The binder covers a largely helical face of a homeobox domain-containing protein from Eumetazoa, a surface of arginines and polar amides around a little exposed hydrophobic side chain, and it reaches onto the target's N-terminal loop. Every structure and every effect on binding here comes from computation, not from experiment.

Target sequence: MSAIAAECLDGDQPNKRPRTTITAKQLETLKNAYNNSPKPARHVREQLSQDTGLDMRVVQVWFQNR

Starting binder, 88 residues: SLARIRRRLRRLVGAREADENFDLLMNIVENNARGPPRRSMRIFEESAERFVNEIERRRRAAPGASLNRIVDDAFVEVSDEMTARLRQ

Predicted complex (target, then binder):
């Protein structure tokens, strides 16, 4: 497994495989969305992708791994 | 085989994006697998094939549609199904 997508996992787990760095602000945005809905609809994922700058599929994987 | 599935995806979306999608699916396996590695790898291979098949199906059904949108939708559907299977 390459490091390309490892950072699509949240950044608060110390043994996560490094990839794309998720900033503290991006992580807060994702965590807040998860608390509201663990399986967000497409339009919510699109908004999260736009707000965070993360690719839609990276957002998807982040939610799958929570 | 995974090699054949990866080649099919590379033809559809290019090598870089194909490898990125494979890495994303494998990341899900690594974080969600329960039980023996042989089972999780079988699920991965089947899911990777379903992903490629779904992209092809959607492209045939809507030849002018955005490829990125098609791949996004196929990825969401397959990754949801794969995660559920891994957790069983």

The binder's helices 2 and 4 form the interface. Its E17, N21, N68 and D72 gather around target R57, while its L24, I28 and F75 lie against target V61. This is our first working design, the reference for each mutant until a better one replaces it.

The mutant with M26Y, I28H, E30I and F75Q is predicted to be a far weaker binder. It has no reliable placement on the target. Binder positions 26 and 30 had no steady contact, but I28 and F75 both covered target V61, so making them polar plausibly spoils that hydrophobic contact.

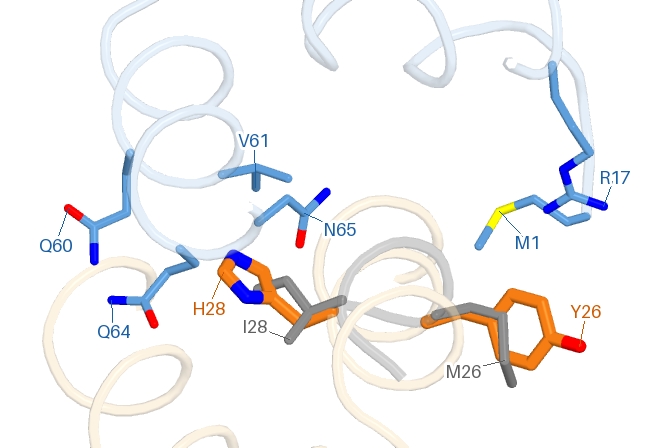
M26Y and I28H overlaid on the earlier pose near target V61, Q64 and N65, with old side chains gray, new ones orange and target residues blue. Dashes in these pictures mark polar contacts in a single prediction; some don't hold up in repeat predictions, and the text doesn't count them.

Swapping in E30W and D72E has essentially no effect on predicted binding, so neither is kept. On helix 4, the longer E72 loses the salt bridge to target R57 and sits near acidic target D55. In the shifted pose, binder W30 meets target Q13 and binder D23 pairs with target R19, which may compensate.

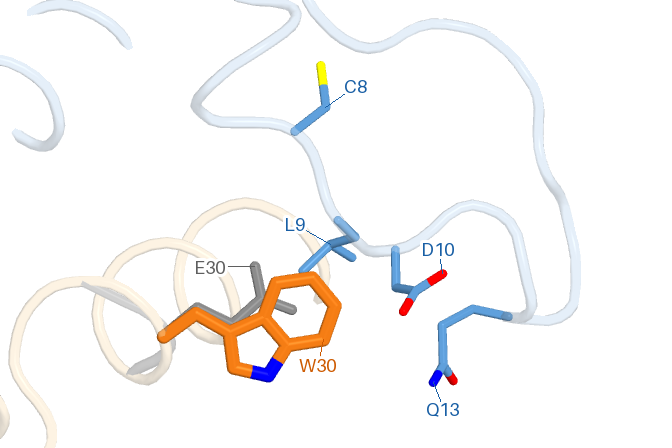
E30W near target L9 and Q13, with the old binder overlaid on the new pose.

With D23Y and N31F on helix 2, the complex is expected to form about as readily. Y23 only grazes target R19, and F31 rests against target N65 as the asparagine did. The pose shifts and picks up contacts near the target's N-terminus, to no evident benefit, and the working design stands.

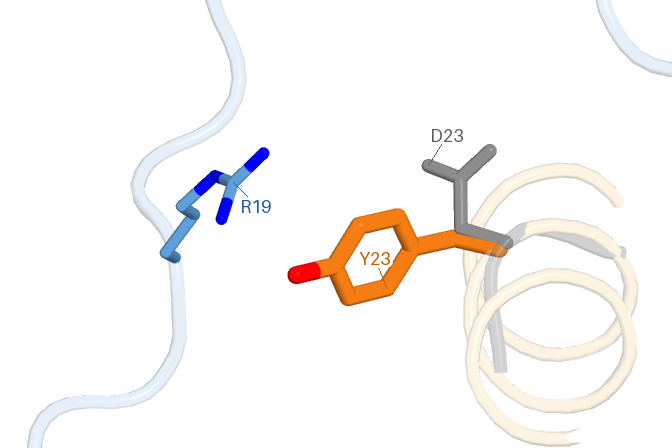
D23Y beside target R19, with the old binder overlaid on the new pose.

According to the model, D23A with T83V likely leaves binding unchanged. A23 just brushes target I4, while V83 stays against target Q64 without threonine's hydrogen bond. That bond seems dispensable here, though neither swap is carried forward.

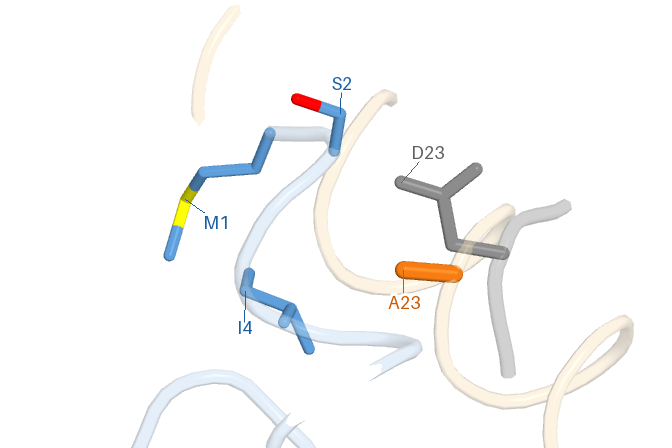
D23A near target M1, S2 and I4.

N21D and V71M put predicted binding up on the working design. Both face target R57: on helix 2, D21 turns a hydrogen bond into a salt bridge, and on helix 4, M71 lies against the arginine as valine did. The pose adjusts, bringing binder D23 to target R19 and binder L24 onto target V58. The added charge pairing is an attractive explanation, but the swaps are not tested separately. Both enter the working design.

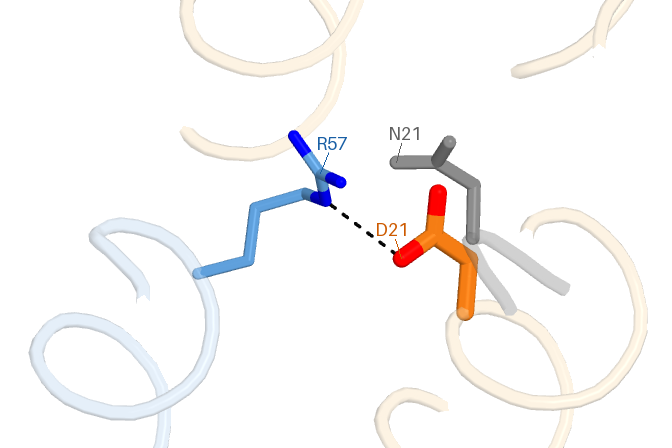
N21D beside target R57.

The binding prediction for M71E, V76T, S79Q and R87T is a large loss. No dependable pose emerges. These helix 4 positions had touched target R57, R45, Q60 and the backbone of Q64, so the whole contact stripe is disturbed and no single swap can be blamed.

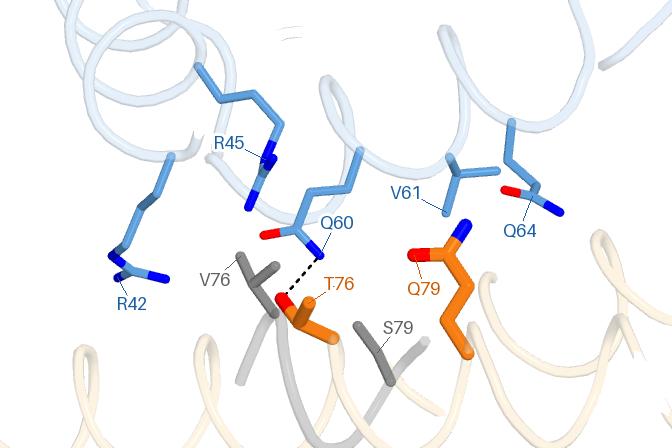
S79Q and V76T near target R45, Q60 and Q64.

The D23A, N68R mutant is modelled as a weaker binder. A23 gives up the salt bridge to target R19, and R68 puts a positive charge beside target R57, where asparagine made a hydrogen bond. Binder M71 also leaves that arginine. Since D23A was tolerated earlier, I suspect the repulsion, although D23 then had no salt bridge to lose.

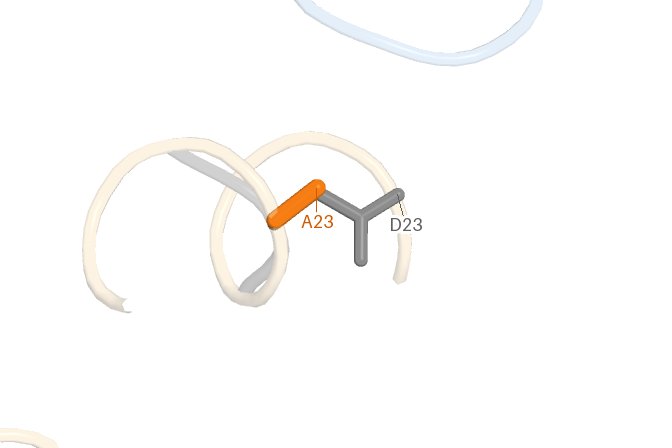
D23A, with the old binder overlaid on the new pose.

Together, D72E and D73N weaken predicted binding. E72 again fails to pair with target R57, and N73 reduces the salt bridge with target R42 to a hydrogen bond. The shifted pose gains a bridge from binder D80 to target R45 but pulls binder L24 off target R57 and V58. The aspartates seem the better fit, and they stay.

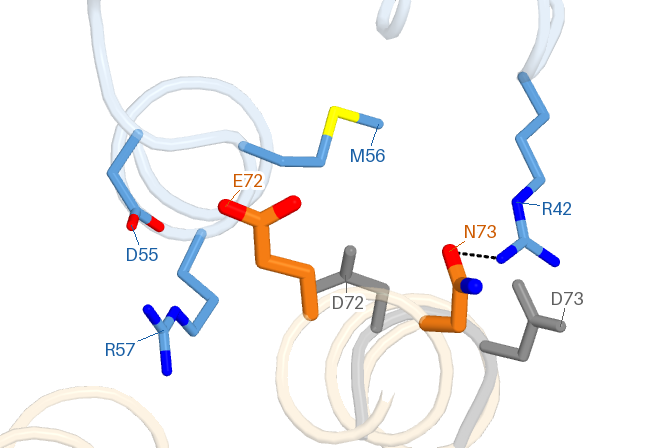
D72E and D73N near target R42, D55, M56 and R57.

With I28M and F75E, the complex is expected to form far less readily. The model cannot place this binder with confidence. Its I28 had touched target V61 and Q64, and its F75 ring had spanned target R57, Q60 and V61. A carboxylate probably cannot replace that broad nonpolar face, even beside an arginine.

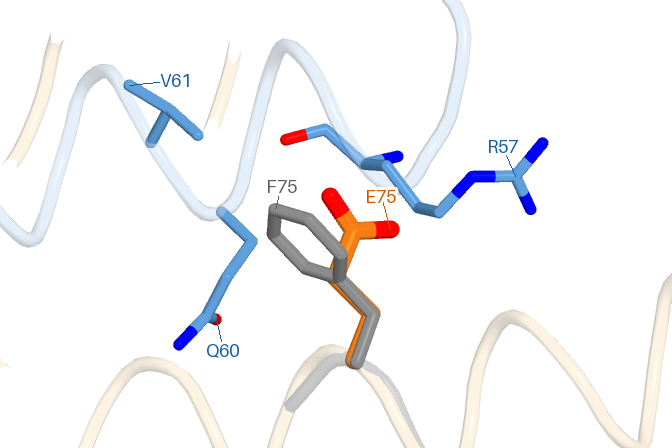
F75E overlaid on the earlier pose near target R57, Q60 and V61.

By the model's account, E17F with V76I likely diminishes binding greatly. F17 removes an acid that paired with target R57, and I76 adds bulk where valine met target R45 and Q60. With no trustworthy pose, the contacts cannot tell us which matters.

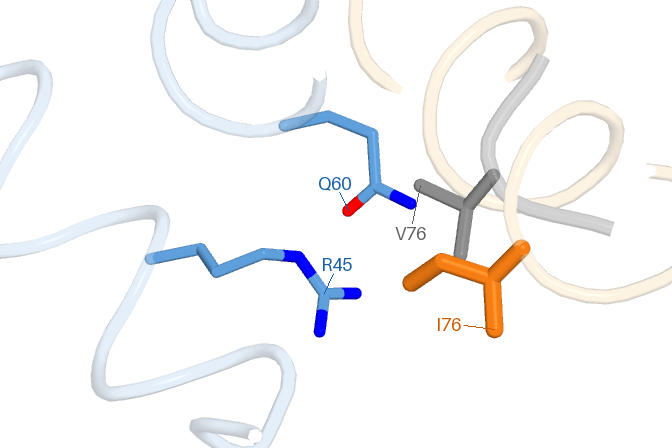
V76I overlaid on the earlier pose near target R45 and Q60.

R69E, D72E, F75Y and V76I send predicted binding far down. No convincing pose remains. Reversing the charge at binder position 69 ought to suit nearby target R42, but any benefit is apparently outweighed by enlarging the side chains that faced target R57, Q60 and their neighbours.

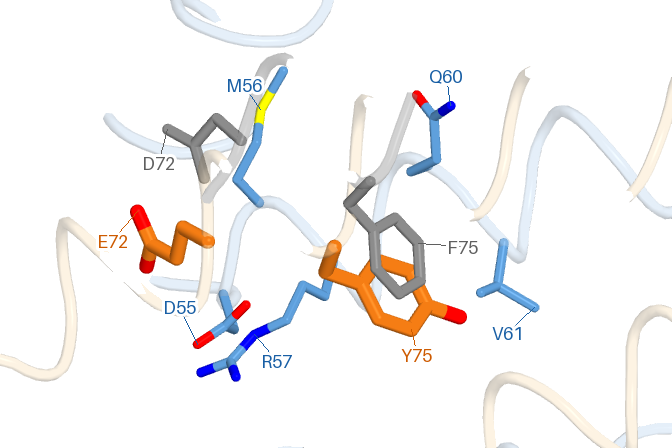
F75Y and D72E near target M56, R57, Q60 and V61.

For V76E with S79T, the predicted result is a gain in binding. E76 makes a salt bridge to target R45, which valine merely leaned on, and still contacts target Q60. T79 preserves serine's hydrogen bond to that glutamine. The new charge pair looks the likelier cause, though it is not isolated, and both swaps join the working design.

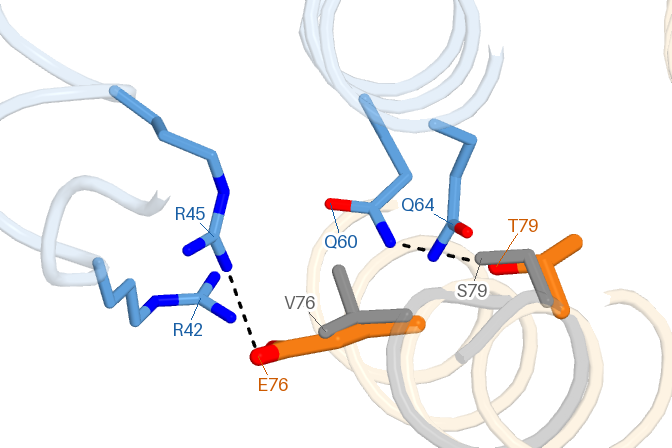
V76E and S79T near target R45, Q60 and Q64.

The mutant carrying D21Y, M71Q, D72Y and E76L is predicted to bind far more weakly. It finds no settled pose. Binder D21 and D72 had paired with target R57, and binder E76 with target R45, so stripping these acids probably leaves a basic surface poorly matched.

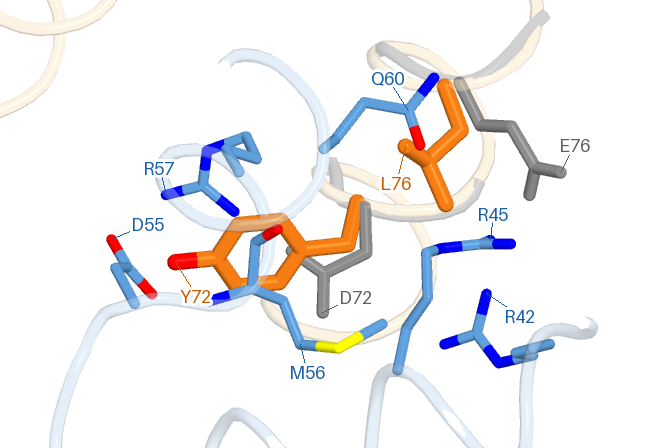
D72Y and E76L overlaid on the earlier pose near target R45, M56, R57 and Q60.

Combining E17D, E20M, I28L and D80T improves predicted binding. Binder E17 had by now lost steady contact, whereas the shorter D17 bridges target R19 and R57. M20 gives up a salt bridge to target R19 but removes a like charge beside target D55, and lies against both and against target T20. L28 still covers target V61, and T80 keeps a hydrogen bond to target Q64 while losing that to Q60. Binder L24 gains target I4 and T20, while binder N68 and T79 lose their hydrogen bonds to the target. A better-seated helix 2 may explain the gain, and all four swaps are carried forward.

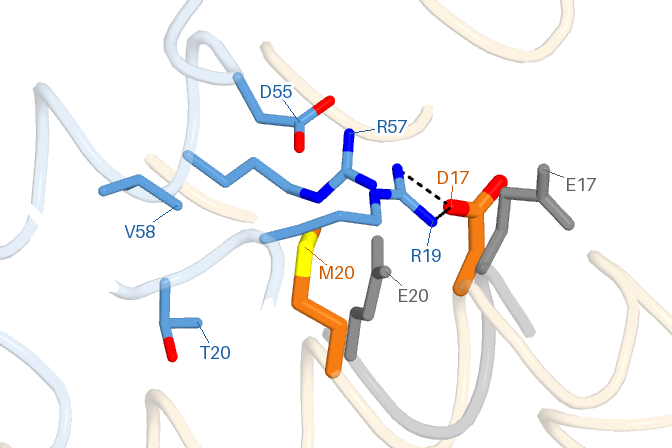
E20M and E17D near target R19, T20, D55 and R57.

Upon N31F and F75W, the modelled complex forms far less readily. F31 still rests on target N65. W75 keeps the phenylalanine's contacts and adds a hydrogen bond to the backbone of target R57, yet that arginine loses its contact with binder M71 and its salt bridge with binder D72. N31F was tolerated in an earlier pair, so the larger ring is the likelier culprit.

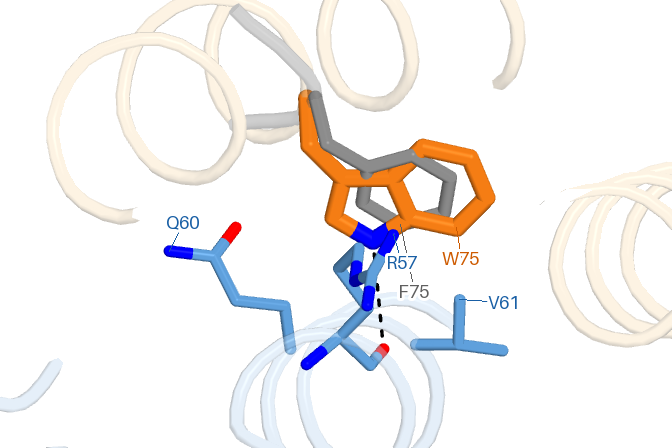
F75W near target R57, Q60 and V61.

The model suggests that E30V, D72S, F75R and E76L likely diminish binding sharply. It offers no reliable pose. Binder E30 hardly reached target M1, so the damage more plausibly comes from removing the acids paired with target R57 and R45 and replacing the binder's central ring with a positive charge.

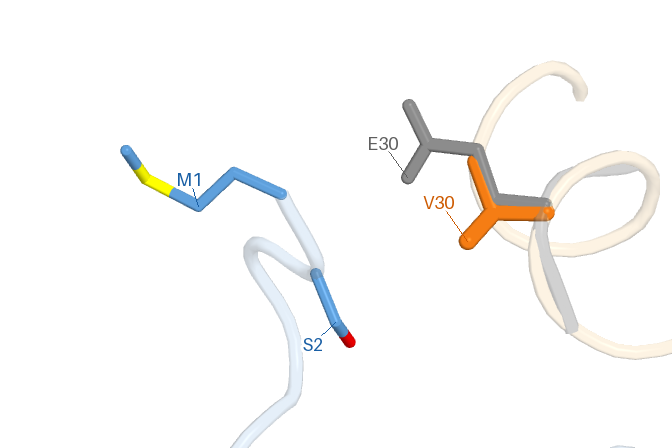
E30V overlaid on the earlier pose near target M1 and S2.

The best design therefore carries E17D, E20M, N21D, I28L, V71M, V76E, S79T and D80T, and is predicted to bind far better than the start, with a confidently modelled interface.

Final sequence: SLARIRRRLRRLVGARDADMDFDLLMNLVENNARGPPRRSMRIFEESAERFVNEIERRRRAAPGASLNRIMDDAFEEVTTEMTARLRQ

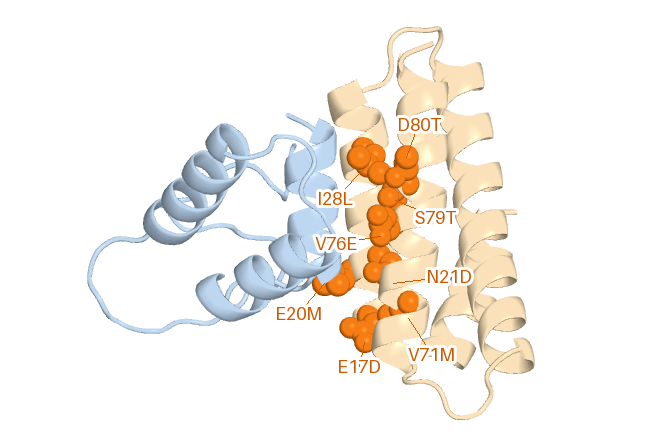
The whole final complex, with the target pale blue, the binder pale orange and side chains that differ from the start as orange spheres.

The predictions favor a binder that answers the target's arginines with well-placed acids: aspartates at 17, 21 and 72 around target R57, with D17 also reaching target R19, aspartate at 73 for target R42, and glutamate at 76 for target R45. They favor a nonpolar centre, with binder L24, L28 and F75 over target V61, binder M71 against target R57, and binder M20 beside target T20 and D55. At the polar edge, binder N27 and N32 hydrogen-bond to target N65, and binder T80, T83 and R87 to target Q64.

They argue against stripping those acids, lengthening D72, or placing a positive charge near target R57, and they show no net gain in the mutants with aromatics at binder positions 23, 30 or 31. Above all, they favor leaving phenylalanine at 75: every mutant that replaces it, even with another aromatic, is predicted to bind far worse, though each carries other swaps too.